Substitutions in a nanobody against a Nocardioides cupin domain-containing protein

The target was a cupin domain-containing protein from Nocardioides: MSAKEDGRVDLTRVAAELVGDLGNHASGRTARTIVHGSGLRTVVMALDTGRELADHKAPGPAVLQVLRGELELRWEGEVAVLREGELIPIPDAIHAVHAQTRCAFMLSVALPSA

The starting nanobody, numbered sequentially along its chain, was: QVQLQESGGGSVQPGGSLTLSCAASGYIDSTYMMGWFRQAPGKENEGVAAIDYDGRYTTYADSVKGRFTISRDNAKDTVYLRMNSLKPEDTAIYYCASWFILYTFGSGVNYWGQGTQVTVSS

Folding the sequences together gives this model.
Amino acid sequence: MSAKEDGRVDLTRVAAELVGDLGNHASGRTARTIVHGSGLRTVVMALDTGRELADHKAPGPAVLQVLRGELELRWEGEVAVLREGELIPIPDAIHAVHAQTRCAFMLSVALPSA
Amino acid sequence: QVQLQESGGGSVQPGGSLTLSCAASGYIDSTYMMGWFRQAPGKENEGVAAIDYDGRYTTYADSVKGRFTISRDNAKDTVYLRMNSLKPEDTAIYYCASWFILYTFGSGVNYWGQGTQVTVSS
């Protein structure tokens, strides 16, 4: 349990840890849940260069925020290139994330109320 | 491609215990949740328990809280469901499942096991 007792998370450190661990995973992908709430889910992911988080659709309204490196968000023939510090609302469509460099990004998803 | 194989099902008297195991082959990584679902005769499939890769977050159906415990051993690529204080209502086919970390519990399952029968005779 490395998080502070008040639940704060050092996202810079998490991103560095996940990127640093990429070589230990044949998939070239790592992830960690940051917020696991009933109405909000936040996950940090890292991808090794050239790896892809394949076609999927967010289960609710979502944003992607780049923490390290550069990536592409691809959907329905569109491409958005994103760099460290940029945020994009995830389209309500099937999409993929492609790592242009070793990268880390945060996904935040609003979950349907019960 | 991921394959999930359940074991540990069987018959037990009410109040008894069983531990189910689910061995994963292929690449299960930290982008996936793992868990257990069950389907009783004539009923819809329901989520029972879920665990993330690091074991930081576990979720249980209300009907099993305090009686069932999910755990995992990543060195063996295996997830366990320890079921205590079993009731006739727990009789079902239990399925191991895996799904992308952002999907909600009980929807969007990517990989299913074959199922293992648990019978609690009354």

Every structure and binding outcome here was predicted, not measured.

1. In the presence of tyrosine 57 to lysine and isoleucine 101 to leucine, predicted binding appeared greatly diminished. The binder's Tyr57, in CDR2, had rested against target Thr33 and His36 and hydrogen-bonded to the Ile34 backbone. Ile101, in CDR3, had contacted target Val43 and bonded through its backbone to Arg41. The variant could not be placed reliably, so the cause remained unclear, and the starting design stayed the running best.

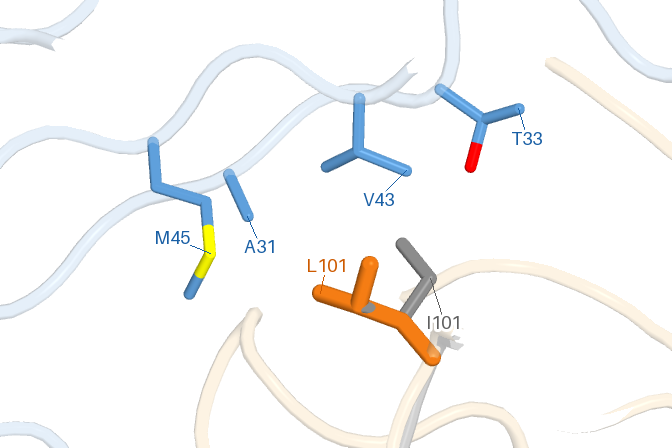
Isoleucine 101 to leucine, with the old side chain gray, the new one orange, and target Ala31, Thr33, Val43 and Met45 blue. These views use one predicted model apiece and draw its polar contacts as dashes; the text follows the consensus of the predictions, so the two can differ.

2. Per the model, aspartate 52 to tyrosine probably impaired recognition of the target. This CDR2 aspartate had only grazed target Thr33, whereas the tyrosine lay against Thr33 and His36 and hydrogen-bonded to the histidine. However, binder Tyr57 lost its bond to the target Ile34 backbone, suggesting that the rings competed for the same patch.

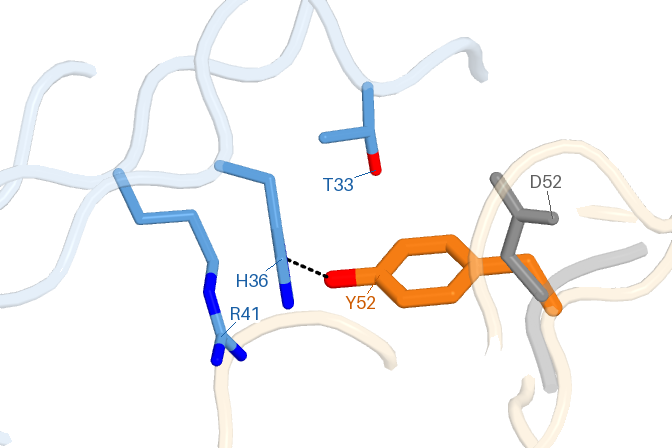
Aspartate 52 to tyrosine, with target Thr33, His36 and Arg41.

3. Given serine 30 to threonine and aspartate 54 to valine, the model expected diminished binding. Ser30, in CDR1, had contacted target Ala31 and hydrogen-bonded to its backbone, while Asp54, in CDR2, had brushed target Arg32. Both replacements branch close to the backbone and can be awkward in tight loops, but no dependable structure emerged to support that explanation.

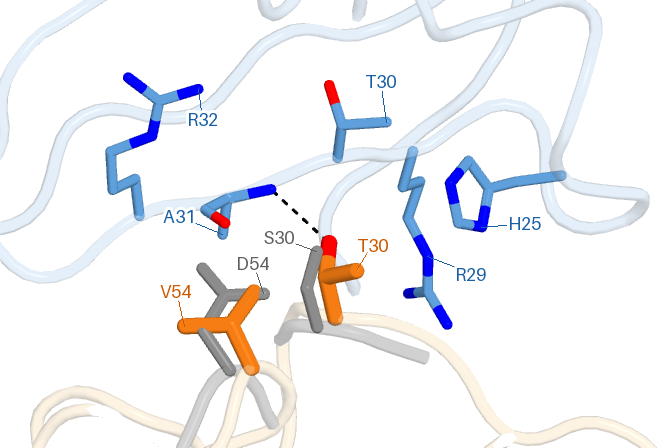
Serine 30 to threonine and aspartate 54 to valine, with target Thr30, Ala31 and Arg32.

4. When the binder took on leucine 102 to threonine, its predicted engagement was impaired. The threonine still reached Val43, Leu107 and Val109 on the target's strands, but a small polar side chain probably covered this hydrophobic patch less well. Binder Tyr57 also lost its contacts with target Thr33 and the Ile34 backbone.

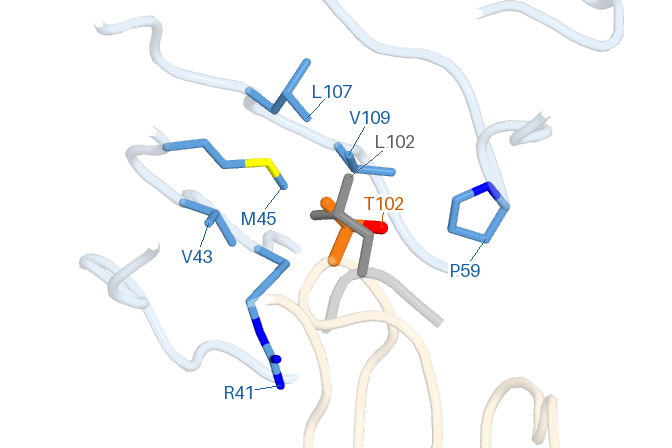
Leucine 102 to threonine, with target Val43, Leu107 and Val109.

5. Under serine 30 to aspartate and threonine 59 to serine, the modelled interface became weaker. Asp30 kept the serine's interactions with target Ala31 and added contact with target Thr30. Meanwhile, binder position 59 gave up a marginal touch on target His36, and binder Thr31 came away from target Ala31. Either substitution could have been responsible.

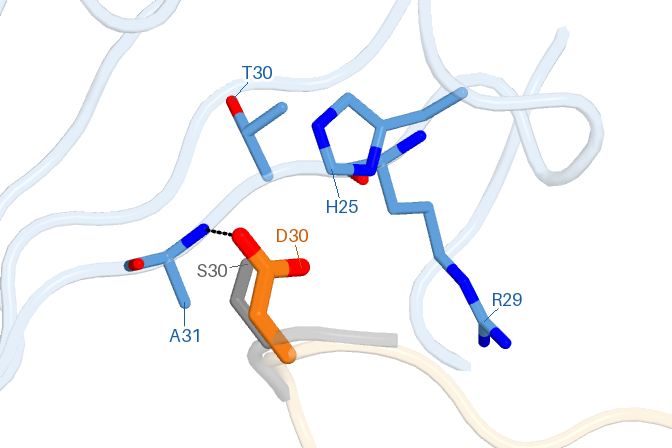
Serine 30 to aspartate, with target His25, Arg29, Thr30 and Ala31.

6. With tyrosine 57 to phenylalanine and phenylalanine 100 to isoleucine, predicted affinity fell. Phe57 stayed against target Thr33 and His36 but, lacking a hydroxyl, made no bond to the Ile34 backbone. In CDR3, Phe100 had spanned target Met45, Leu53 and His56, whereas isoleucine reached only His56. Losing that broad ring plausibly mattered, although its effect was not isolated.

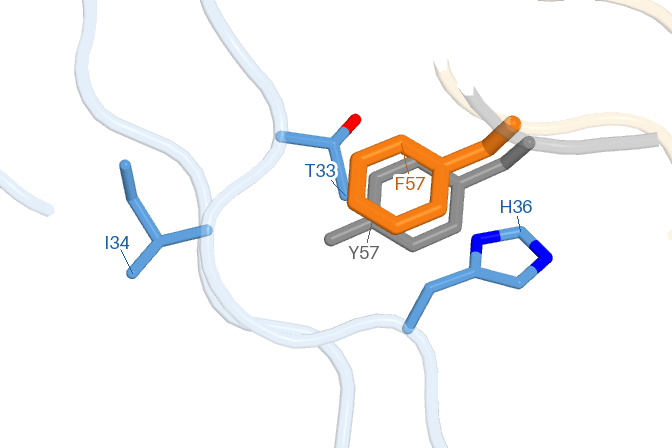
Tyrosine 57 to phenylalanine, with target Thr33, Ile34 and His36.

7. In the presence of isoleucine 101 to phenylalanine and threonine 104 to leucine, computed binding appeared sharply diminished. The original CDR3 side chains had sat against target Val43 and Leu111, respectively. A ring at 101 may have been too bulky to preserve the backbone bond to target Arg41, but the predicted complex was too uncertain to tell.

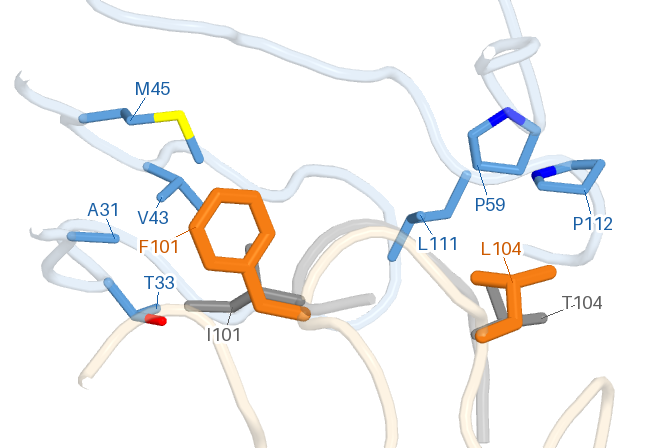
Isoleucine 101 to phenylalanine and threonine 104 to leucine, with target Val43, Met45 and Leu111.

8. Per the model, methionine 33 to glutamate probably enhanced recognition. The CDR1 methionine had made no lasting contact, while the glutamate formed a salt bridge with target Arg41. Binder Tyr57 lost its hydrogen bond to target Ile34, and the binder's Tyr103 backbone lost its bond to Arg41, so pairing the arginine's positive charge apparently outweighed those losses. This design became the running best.

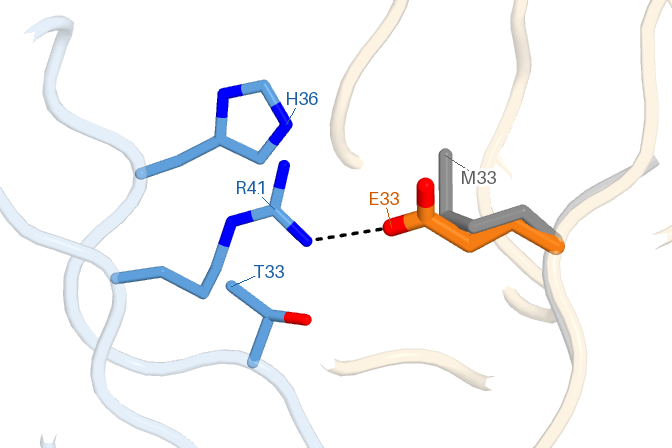
Methionine 33 to glutamate, with target Thr33, His36 and Arg41.

9. Given tyrosine 103 to histidine and serine 107 to threonine, the model expected essentially unaltered binding. The histidine leaned on target Pro59 as the tyrosine had, suggesting that either ring could serve there. Neither serine nor threonine at CDR3 position 107 held a steady contact. The substitutions were not carried forward.

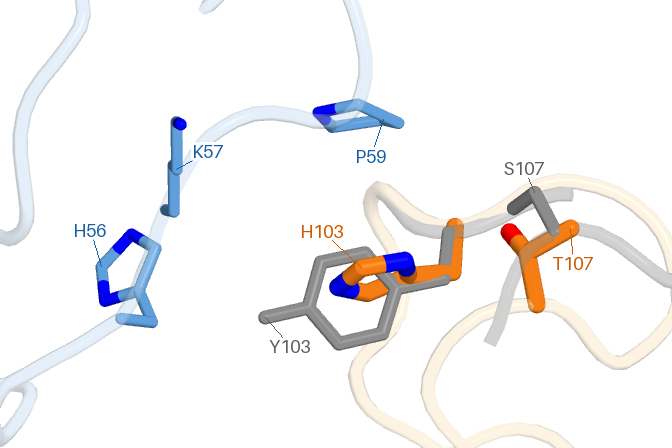
Tyrosine 103 to histidine and serine 107 to threonine, with target His56, Lys57 and Pro59.

10. When the binder took on phenylalanine 100 to tyrosine, its modelled engagement was impaired. The ring kept its contacts with target Leu53 and His56 but lost Met45. Since the only addition was a hydroxyl, accommodating that polar group probably drew the ring away from the hydrophobic methionine.

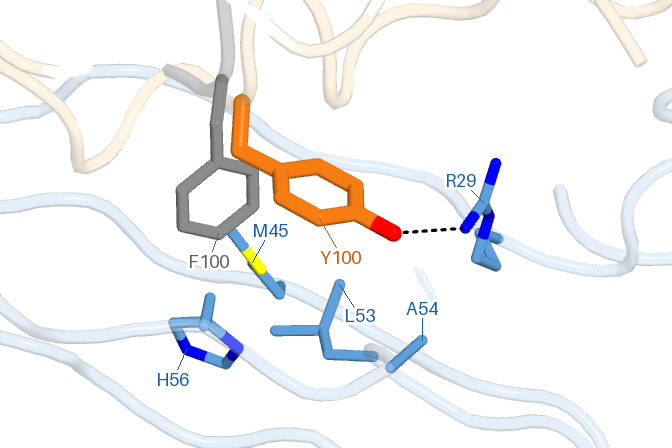
Phenylalanine 100 to tyrosine, with target Met45, Leu53 and His56.

11. Under arginine 56 to aspartate and phenylalanine 100 to tyrosine, the predicted interface became much weaker. Arg56, in CDR2, had sat near the similarly charged target Arg32, yet the aspartate found no stable partner. Tyr100 again lost target Met45, though it bonded to the Ala54 backbone. Binder Ser30 gained a hydrogen bond to target Thr30, and binder Thr31 met target Arg29 and Thr30. The larger drop than with tyrosine alone implicated Asp56, but the contacts did not explain it.

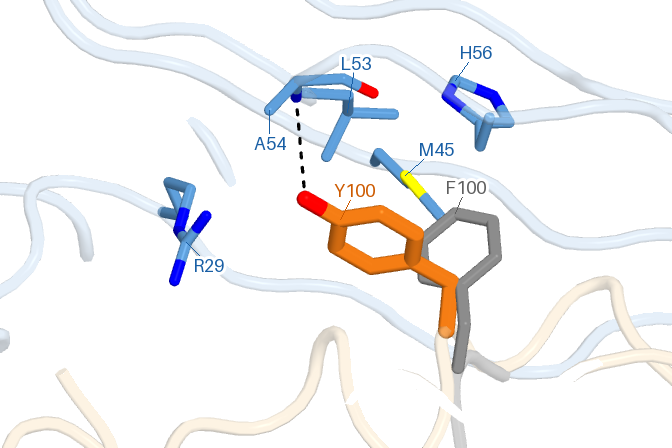
Phenylalanine 100 to tyrosine, with target Met45, Leu53, Ala54 and His56.

12. With glutamate 33 to tryptophan and isoleucine 101 to tyrosine, computed affinity fell steeply, and no trustworthy binding arrangement emerged. Tryptophan could not replace the salt bridge to target Arg41, and tyrosine may have crowded target Val43. Their effects could not be separated, and the running best kept Glu33 and Ile101.

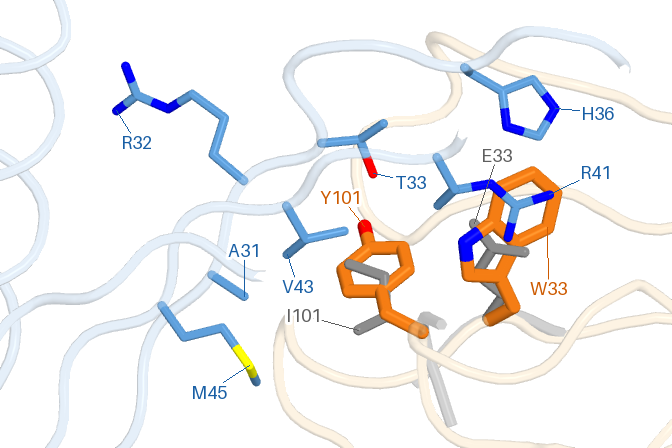
Glutamate 33 to tryptophan and isoleucine 101 to tyrosine, with target Thr33, His36, Arg41 and Val43.

13. In the presence of serine 30 to asparagine and tyrosine 53 to asparagine, predicted binding appeared enhanced. Binder position 30 left target Ala31 to lie against His25 and hydrogen-bond to Thr30. In CDR2, where Tyr53 had made no consistent contact, Asn53 took over the bond to the target Ala31 backbone. Binder Thr31 also settled against target Arg29, Thr30 and Met45. Amides can both donate and accept hydrogen bonds, which probably suited this strand. Neither substitution was tested alone, and both entered the running best.

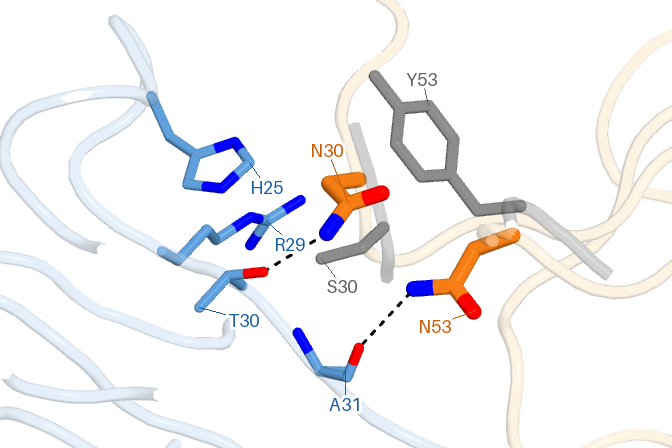
Serine 30 to asparagine and tyrosine 53 to asparagine, with target His25, Arg29, Thr30 and Ala31.

14. Per the model, tyrosine 57 to tryptophan probably left recognition intact. The larger ring still covered target Thr33 and His36 and added a hydrogen bond to the Thr33 backbone. That bond brought no clear benefit, suggesting that an aromatic face was the main requirement, and Tyr57 stayed.

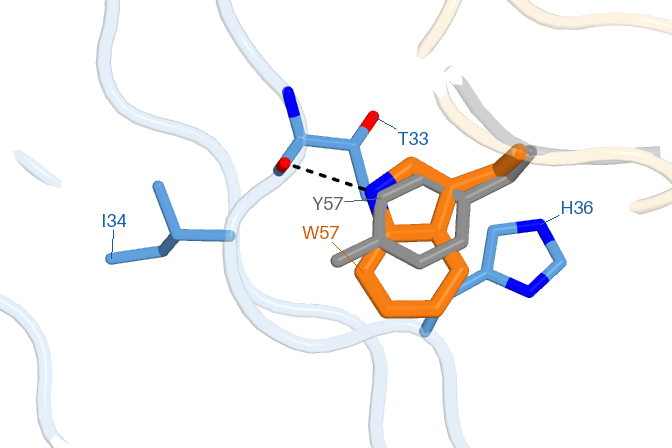
Tyrosine 57 to tryptophan, with target Thr33, Ile34 and His36.

15. Given threonine 31 to isoleucine, the model expected about the same binding. This CDR1 position kept its contacts with target Arg29 and Met45 and traded Thr30 for Ala31, while binder Asp29 stopped packing against target Ser27. The more hydrophobic side chain seemed only to redistribute contacts, and it was not kept.

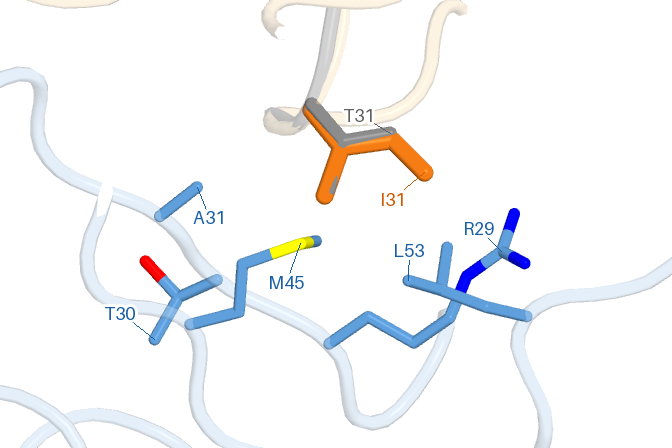
Threonine 31 to isoleucine, with target Arg29, Thr30, Ala31 and Met45.

16. When the binder took on threonine 104 to glycine and serine 107 to arginine, its predicted engagement was enhanced. Unlike the short serine, Arg107 reached the target's loops, hydrogen-bonding to the backbones of Ser38 and Pro112 and lying along Leu111, Pro112 and Ala114. Gly104 gave up the threonine's contact with target Leu111 and only skimmed Arg41, while binder Tyr103 left target Pro59. Glycine may have supplied room or flexibility for the arginine, but their contributions were not separated. Both were carried forward.

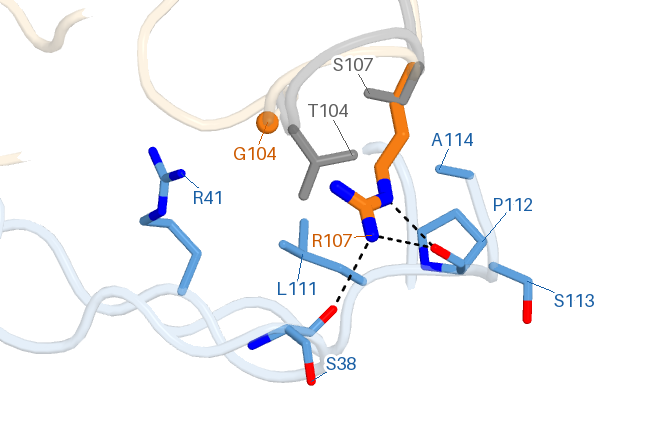
Threonine 104 to glycine and serine 107 to arginine, with target Ser38, Leu111, Pro112 and Ala114.

The best design overall combined Asn30, Glu33, Asn53, Gly104 and Arg107. It had a confidently modelled interface and was predicted to bind far better than the starting nanobody.

Its sequence was: QVQLQESGGGSVQPGGSLTLSCAASGYIDNTYEMGWFRQAPGKENEGVAAIDNDGRYTTYADSVKGRFTISRDNAKDTVYLRMNSLKPEDTAIYYCASWFILYGFGRGVNYWGQGTQVTVSS

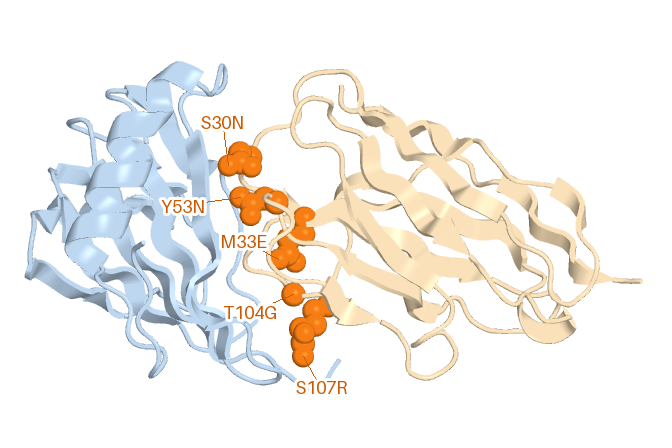
The whole final complex, with the target pale blue, the binder pale orange, and side chains that differ from the start as orange spheres.

For this target, the predictions favored a hydrophobic CDR3 segment, with binder Phe100 against target Met45, Leu53 and His56, Ile101 against target Ala31 and Val43, and Leu102 against target Leu107 and Val109. They also favored an acidic side chain at binder position 33 to pair with target Arg41, which bonded to the Ile101 backbone as well. At binder position 57, either tyrosine or tryptophan could cover target Thr33 and His36.

Around that center, the preferred binder had asparagines at 30 and 53 to hydrogen-bond with target Thr30 and Ala31, and glycine at 104 together with a long arginine at 107 to reach the target's loops. Binder Asp29 retained its salt bridge to target Arg29 and its hydrogen bond to Ser27, although it was never varied.

The predictions argued against added polarity at binder positions 100 and 102 and against tyrosine at 52. Replacing Ile101 or putting aspartate at 56 also looked risky, though those substitutions were only tested alongside others.